The target was the ABC transporter domain of Fe(3+) ions import ATP-binding protein FbpC 1 from Rhodococcus jostii.

Target sequence: LEVDGVDKSFGGATILRGVAFAVESGSTTAIVGPSGCGKTTLLRLIAGFEKPDAGTIALAGRVVAGGGWAPAHRRSVGYVAQDGALFPHATVGANVGFGLPRRARTPARIAELLEMVSLDPSYAARRPDQLSGGQQQRVALARALAREPELMLLDEPFSALDAGLRANTRRIVADVLAKAAITTILVTHDQPEALSFADRVAVMRAGRLAQIGTPREIYSTPIDVPTAEFI

Starting minibinder: MEEDKKKILKQFIKLAEKHFSDEEKDKRKEFISILKKLIKTDNDKESFKNLLELIKDIADSYDDDEVINFLSSVYIYIQQELRKIENQ

The predicted pose of the binder on its target:
């Protein structure tokens, strides 16, 4: 993923200001910053739900915005929302199968996807209301993995979880994505989460990327005062 | 209603006309009808919820990867818009 010089405004309010960064194949980047800094807008631009006002976005060398345009459904991007967004009246197996064409929705494939996210295949028969919030998030991840995306976008995936579930769910999700070697962007407002989850951390403030580096670099050598306060 | 939101919903209508077959004509018509209602009516939670349920029903009927990808994209977008309304 390459993002170069991306601007975005809504009704005269500037949200993103010359955002530029790259994510290497198979690596995880966390974008951390306060609420309203532009993190979700950036994910929506990458997913194809918004058009940038300036700049370019390229996925695996293919320009998807700025000098070309690919609609969201043709970008090969997975998206895991904050609340999991499961169909509440469908079983876990049916929710996972939503990511598959009907011909591929076999019990064996569903079981495989559930095992990838460390859930026993017997969970396929349960409903979302029979799961913890952390288990619901892992079902949402399995659904997104079923589409075999080139890029996974995690939008505040742990922020709605109880404190007791958050660390364990984060660890399981990180292990799943690392084993699959899926290129990943996590957005979060939680600094410890970003520093523990990702290979690289980008600090966003007021629509700009203030600093990008490894967790060690971000923790040890902040570039400016706002970044130091955030860490 | 925001102009960007109307543009996206109109794009979903065009894509639905392209991707849905005549064999599912009733579901295509219902899907497009709900999208048109969302364009005309601000903050219609019931129409958002009806669309999410219909997406699941349509996805169960199709064996085409492009249709599944389209429905997944619409689902993500509509769920985000519904969450904005519920959190206001």
């Amino acid at each position: 993923l390459e993002v170069d010089g991306v601007d975005k405004s809504f009704g005269g309010a500037t949200i993103l200001r010359g955002v530029a960064f790259a994510v290497e194949s198979g690596s995880t980047t966390a974008i951390v910053g306060p609420s309203g800094c532009g993190k979700t807008t950036l994910l929506r631009l990458i997913a194809g739900f918004e058009k940038p006002d300036a700049g370019t976005i390229a996925l695996a060398g293919r320009v998807v915005a700025g000098g070309g345009w690919a609609p969201a459904h043709r970008r090969s991007v997975g998206y895991v929302a904050q609340d999991g967004a499961l169909f509440p009246h469908a079983t876990v197996g049916a929710n996972v199968g939503f990511g598959l064409p009907r011909r591929a929705r076999t019990p064996a494939r569903i079981a495989e996807l559930l095992e990838m996210v460390s859930l026993d295949p017997s969970y396929a028969a349960r409903r979302p209301d029979q799961l913890s919030g952390g288990q619901q998030q892992r079902v949402a991840l399995a659904r997104a993995l079923a589409r075999e995306p080139e890029l996974m976008l995690l939008d505040e995936p742990f922020s709605a979880l109880d404190a007791g579930l958050r660390a364990n769910t984060r660890r399981i999700v990180a292990d799943v994505l690392a084993k699959a070697a899926i290129t990943t962007i996590l957005v979060t407002h939680d600094q410890p989460e970003a520093l523990s989850f990702a290979d690289r951390v980008a600090v966003m403030r007021a629509g700009r990327l203030a600093q990008i580096g490894t967790p060690r670099e971000i923790y040890s050598t902040p570039i400016d005062v706002p970044t130091a306060e955030f860490i | 209603m925001e102009e960007d939101k109307k543009k996206i919903l109109k794009q979903f209508i065009k894509l639905a006309e392209k991707h849905f077959s005549d064999e599912e004509k009733d579901k295509r018509k219902e899907f497009i009808s709900i999208l048109k209602k969302l364009i005309k009516t601000d903050n219609d939670k019931e129409s958002f919820k009806n669309l999410l349920e219909l997406i699941k029903d349509i996805a169960d009927s199709y064996d085409d990867d492009e249709v599944i990808n389209f429905l997944s994209s619409v689902y993500i977008y509509i769920q985000q818009e519904l969450r904005k309304i519920e959190n206001q």

All structures and all changes in binding were predicted by computation, and none was checked by experiment.

The first trial, p.Asp60Gln/p.Asp63Tyr/p.Asp65Trp, replaced three acidic residues where the binder turned from helix 3 into helix 4. Asp60 had formed a salt bridge with target Arg105. Asp63 and Asp65 had both paired with target Arg103, and Asp65 had also rested on target Pro101. The variant was far inferior by the score, so the starting design remained the parent sequence. It could not be placed reliably on the target, which left its contacts unknown. Removing so much negative charge opposite arginines was a likely cause, although no single mutation could be blamed.

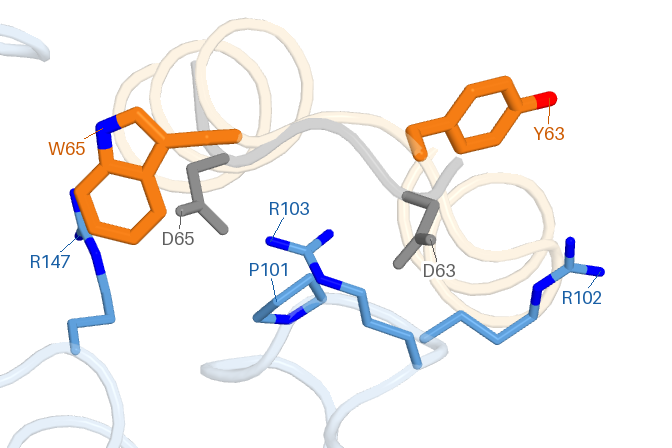
The p.Asp63Tyr/p.Asp65Trp mutations are overlaid on the earlier pose near target Pro101, Arg102, Arg103 and Arg147, with old side chains gray, new ones orange and target residues blue. These views use one predicted model apiece and draw its polar contacts as dashes; the text goes by what most predictions agree on, which may be fewer bonds.

Trial 2 introduced p.Ser72Asp in helix 4, where serine had only grazed target Phe98 and Arg147. By the score it was comparable to the parent sequence, and it was not kept. The aspartate packed against both residues and made a salt bridge with the arginine. The cost of stripping water from a carboxylate may have offset those gains.

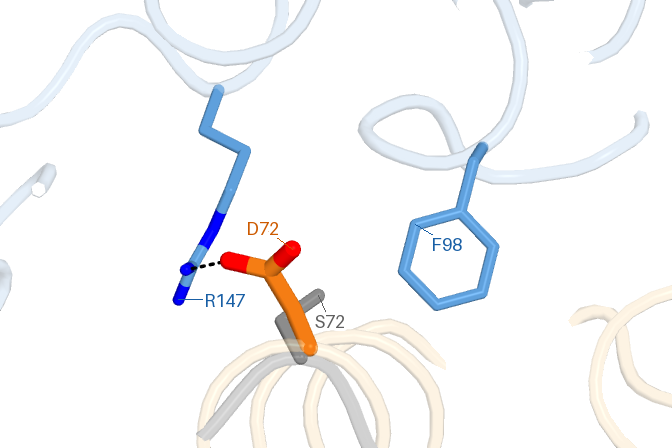
Mutation p.Ser72Asp is shown with target Phe98 and Arg147.

In trial 3, p.Glu66Asp shortened a helix 4 side chain that had formed a salt bridge with target Arg74. The score hardly moved, and the parent sequence stood. Aspartate lost the bridge and merely brushed target His73, suggesting that a direct ion pair was dispensable while the negative charge remained.

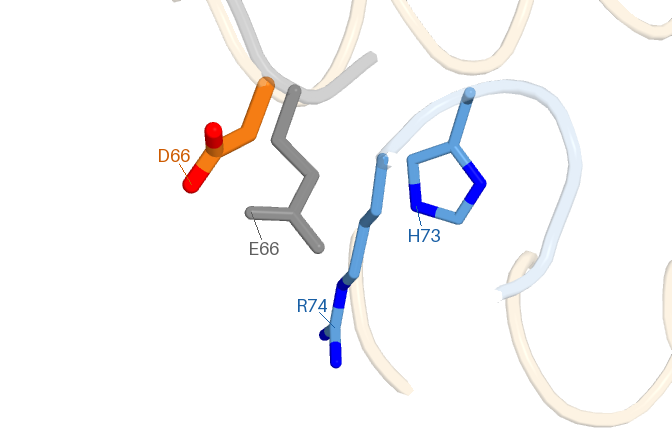
Mutation p.Glu66Asp is shown with target His73 and Arg74.

Trial 4 tested p.Ser61Glu in helix 3, at a serine with no lasting contact with the target. The result was about level by the score, and serine stayed. Glutamate only just reached target Arg102, probably too loosely for the opposite charges to matter.

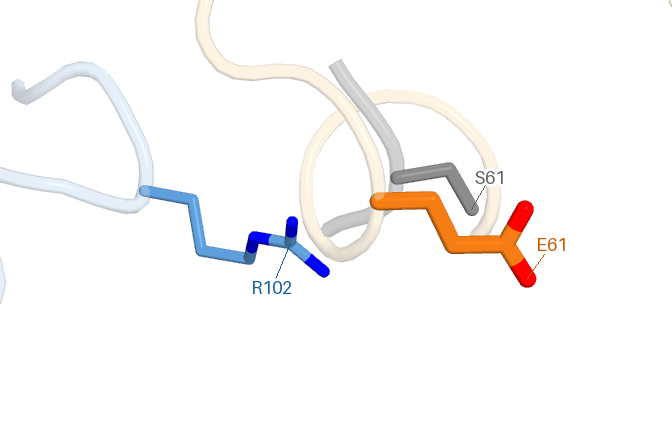
Mutation p.Ser61Glu appears beside target Arg102.

Trial 5 made p.Asn69Ala in helix 4. The asparagine had lain against target His73 and hydrogen-bonded to target Arg147. This variant was superior by the score and became the parent sequence. Alanine touched those residues only lightly, but binder Ile68 now packed against target Gly99 and Leu100, and binder Asp63 paired with target Arg102. Meanwhile, binder Asp65 lost its bridge to target Arg103, and binder Ser73 its hydrogen bond to the backbone of target His73. A small, helix-favoring residue may have let the neighboring segment settle into a better fit.

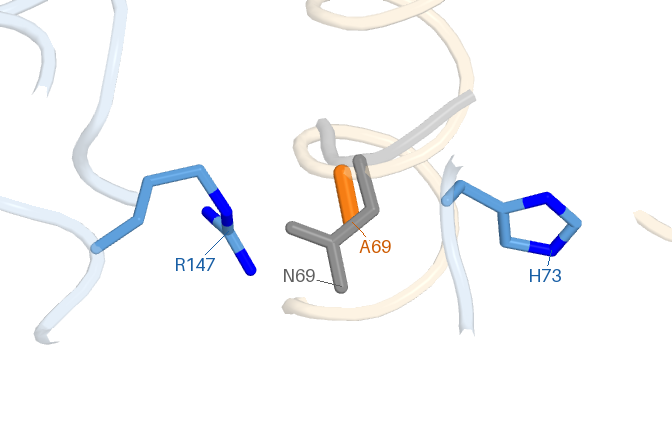
Mutation p.Asn69Ala is drawn with target His73 and Arg147.

Trial 6 placed p.Asp63His in the loop before helix 4. The aspartate had hydrogen-bonded to the backbone of target Arg102 and Arg103, forming a salt bridge with the former and packing against the latter. Histidine proved inferior by the score and was dropped. It lay against target Arg102 and kept a bond from its own backbone to target Arg103, but the salt bridge and the bonds to the target backbone were gone. A compact carboxylate apparently suited this site better than a largely neutral ring.

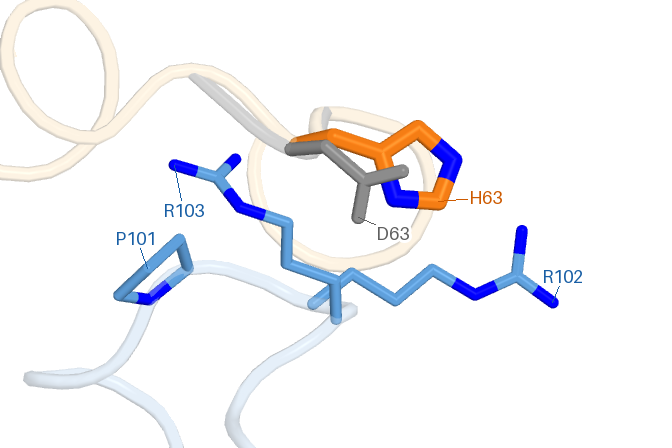
Mutation p.Asp63His is shown with target Pro101, Arg102 and Arg103.

Trial 7 brought p.Gln11Trp to helix 1, where glutamine had skimmed target Trp69 and Pro71. By the score the variant was inferior, and glutamine was retained. The new indole packed against target Trp69, while binder Ser73 lost its packing against target Ala72. Extra bulk here may have disturbed the seating of helix 4.

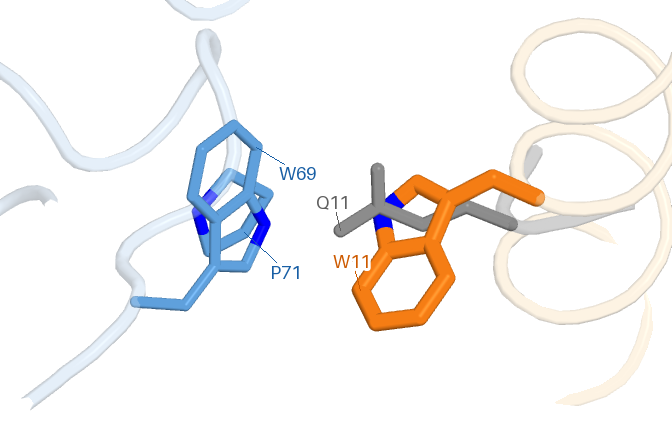
Mutation p.Gln11Trp appears with target Trp69 and Pro71.

In trial 8, p.Arg83Lys changed a helix 4 residue that had leaned on target Asp83. The two versions were roughly equivalent by the score, so arginine stayed. Lysine formed a salt bridge with that aspartate, and either positive side chain seemed adequate beside it.

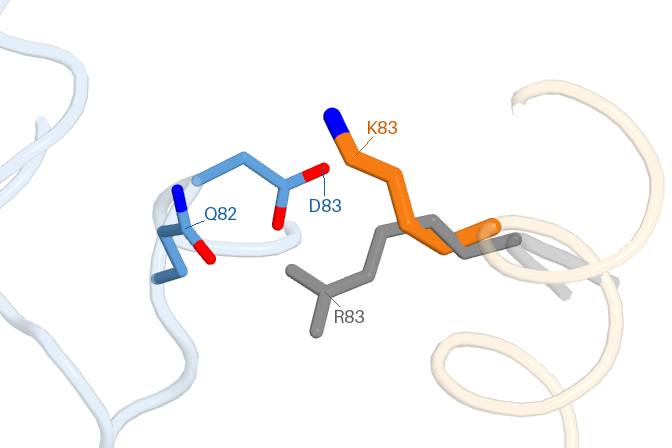
Mutation p.Arg83Lys is drawn with target Gln82 and Asp83.

Trial 9, p.Glu66Ile, returned to the helix 4 glutamate that paired with target Arg74. The mutation came out inferior by the score and was discarded. Isoleucine made only glancing contact with target His73 and Arg74, although binder Asp63 gained a bridge to target Arg103. Since aspartate at position 66 had lost the ion pair without penalty in the earlier parent sequence, the likelier problem was losing the charge altogether, or putting a branched hydrophobic group in polar surroundings.

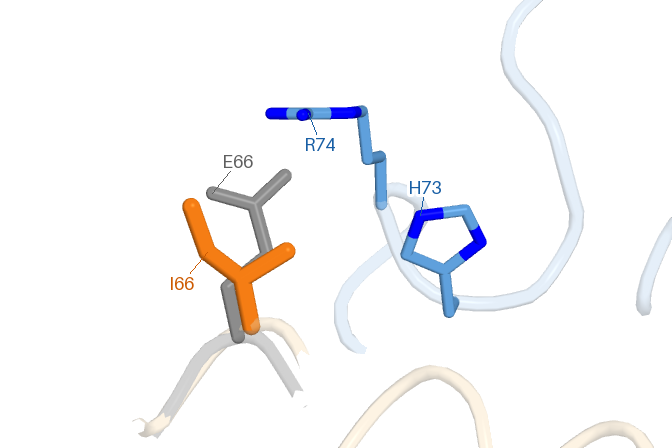
Mutation p.Glu66Ile is shown with target His73 and Arg74.

Trial 10 examined p.Lys56Tyr in helix 3, where lysine had rested against target Phe87. The score was essentially unchanged, and the mutation was left behind. Tyrosine kept that contact and also reached target Ala90, while binder Asp63 switched its salt bridge from target Arg102 to Arg103. The aliphatic stem of lysine may already have supplied most of the useful packing.

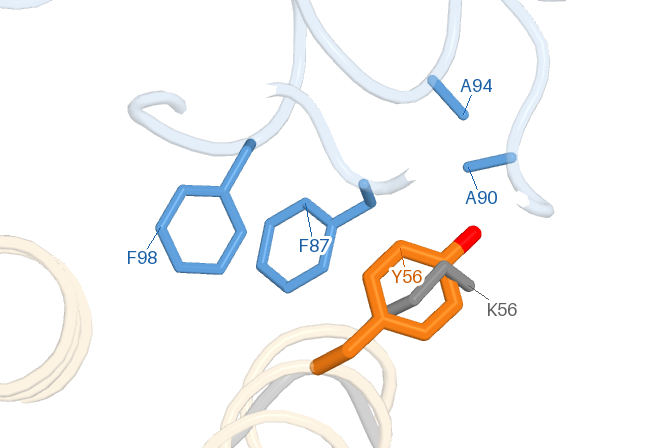
Mutation p.Lys56Tyr appears with target Phe87, Ala90, Ala94 and Phe98.

In trial 11, p.Gln79His replaced a helix 4 glutamine that had packed against target Ala85. Superior by the score, this variant became the parent sequence, with p.Asn69Ala still in place. Histidine preserved the old contact and added both packing and a hydrogen bond with target Asp83. Its rigid, polar ring probably served both roles well enough to outweigh the loss of the salt bridge and hydrogen bond between binder Asp63 and target Arg102.

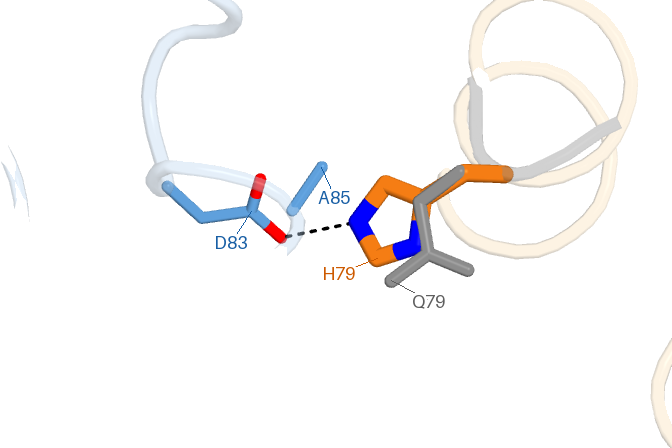
Mutation p.Gln79His is drawn with target Asp83 and Ala85.

Trial 12, p.Phe70Tyr, added a hydroxyl to a helix 4 ring that had sat against target His73. It was about even with the parent sequence by the score and was not adopted. Tyrosine made the same contact, so the ring presumably mattered more than the hydroxyl.

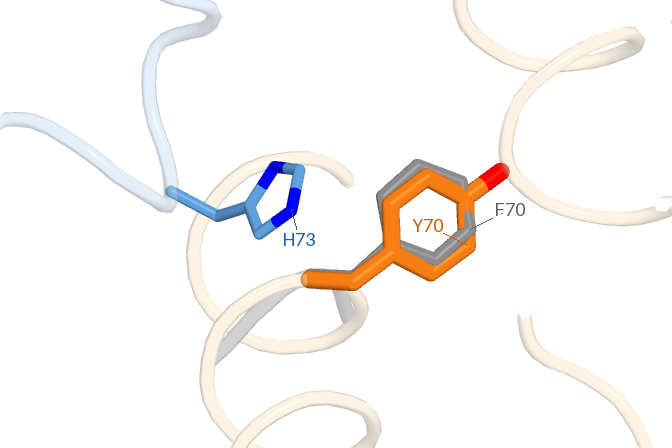
Mutation p.Phe70Tyr appears beside target His73.

Trial 13 reversed a charge in helix 4 with p.Lys84Glu. The lysine had been close to target Arg44, which was also positive. No appreciable difference emerged in the score, and lysine remained. Glutamate found no stable partner, and the repulsion it removed had probably been weak, perhaps screened by water.

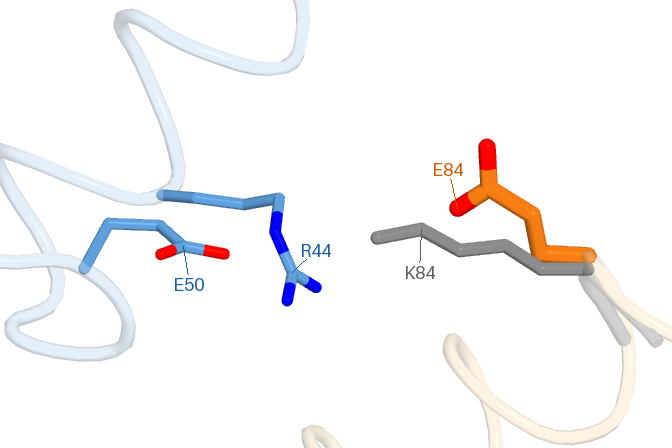
Mutation p.Lys84Glu is shown with target Arg44 and Glu50.

Trial 14 combined p.Ile8Met/p.Phe48Tyr/p.Gln80Leu. In the binder, Ile8 of helix 1 had touched target Phe49, and Phe48 of helix 3 had made no persistent target contact. Gln80 of helix 4 had hydrogen-bonded to target Arg44 and Tyr79 and packed against that tyrosine. The combination was superior by the score, and all three mutations entered the parent sequence. Met8 still met target Phe49, Tyr48 stayed out of contact, and Leu80 packed against target Phe49 and Tyr79 without the hydrogen bonds. Binder Arg83 lost its packing against target Asp83. A hydrophobic leucine against aromatic rings was a plausible source of the gain, but none of these mutations was tested alone.

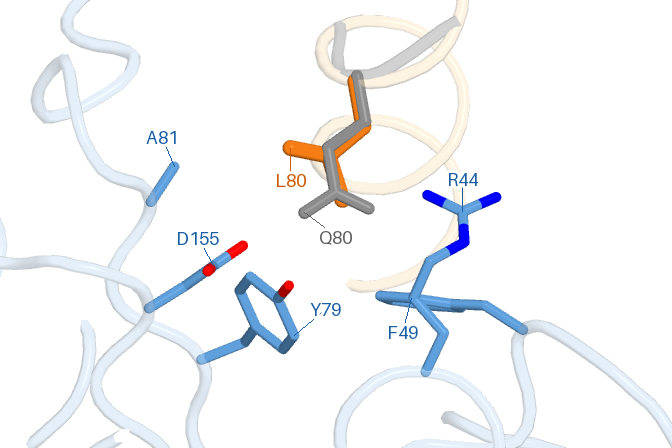
Mutation p.Gln80Leu is drawn with target Arg44, Phe49, Tyr79, Ala81 and Asp155.

In trial 15, p.Lys18Arg altered a helix 1 lysine lying near the like charge of target Arg74. By the score it was on a par with the parent sequence, which was retained. Arginine left a positive charge in the same neighborhood, so any repulsion presumably persisted.

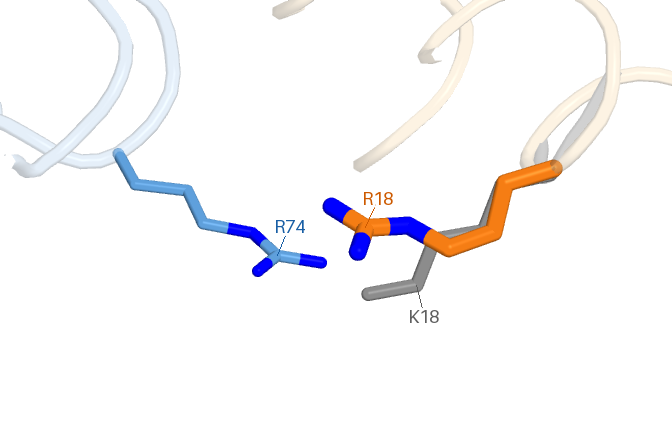
Mutation p.Lys18Arg appears beside target Arg74.

Trial 16 applied p.Met8Phe/p.Tyr77Met/p.Leu80Ile across helices 1 and 4. All three old residues had packed against target Phe49, and Leu80 against target Tyr79 as well. The variant was inferior by the score, by a wide margin, and was rejected. Of the new binder residues, Met77 still reached target Phe49, but Phe8 had no consistent contact and Ile80 held only target Tyr79. Binder Glu81 also lost its salt bridge to target Arg44. Poorer packing around target Phe49 probably contributed, though the share of each mutation was unresolved.

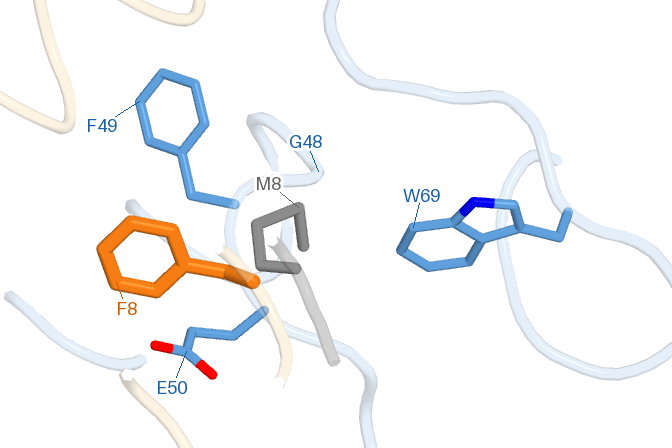
Mutation p.Met8Phe is shown with target Gly48, Phe49, Glu50 and Trp69.

The best design overall came from trial 14 and carried p.Ile8Met/p.Phe48Tyr/p.Asn69Ala/p.Gln79His/p.Gln80Leu. It was far superior to the starting design by the score, and its interface was predicted with confidence.

Final sequence: MEEDKKKMLKQFIKLAEKHFSDEEKDKRKEFISILKKLIKTDNDKESYKNLLELIKDIADSYDDDEVIAFLSSVYIYIHLELRKIENQ

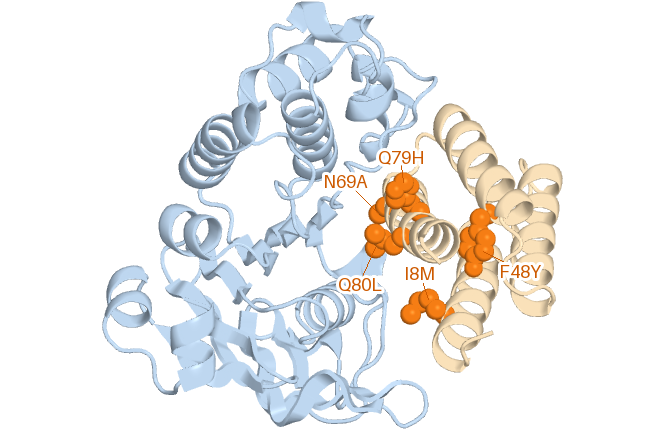
The whole final complex shows the target in pale blue, the binder in pale orange and the side chains that differ from the start as orange spheres.

Taken together, the predictions favored hydrophobic cover for the target's aromatic patches. Binder Met8, Ile76, Tyr77 and Leu80 gathered on the patch formed by target Phe49 and Tyr79, while binder Ile55, Lys56, Ala59 and Tyr75 covered the one formed by target Phe87 and Phe98. Near target His73, the predictions preferred a small alanine at binder position 69 and accepted phenylalanine or tyrosine at 70. Near target Asp83, they favored a hydrogen-bonding histidine at binder position 79 and accepted arginine or lysine at 83.

They also favored acidic binder residues facing the target's arginines, most clearly at positions 63 and 66, with 60 and 65 tested only in combination. Extra contacts at binder positions 56, 61 and 72 brought no clear predicted benefit. The changes they disfavored were removing those negative charges, placing a bulky tryptophan at binder position 11, and breaking up the cluster around target Phe49.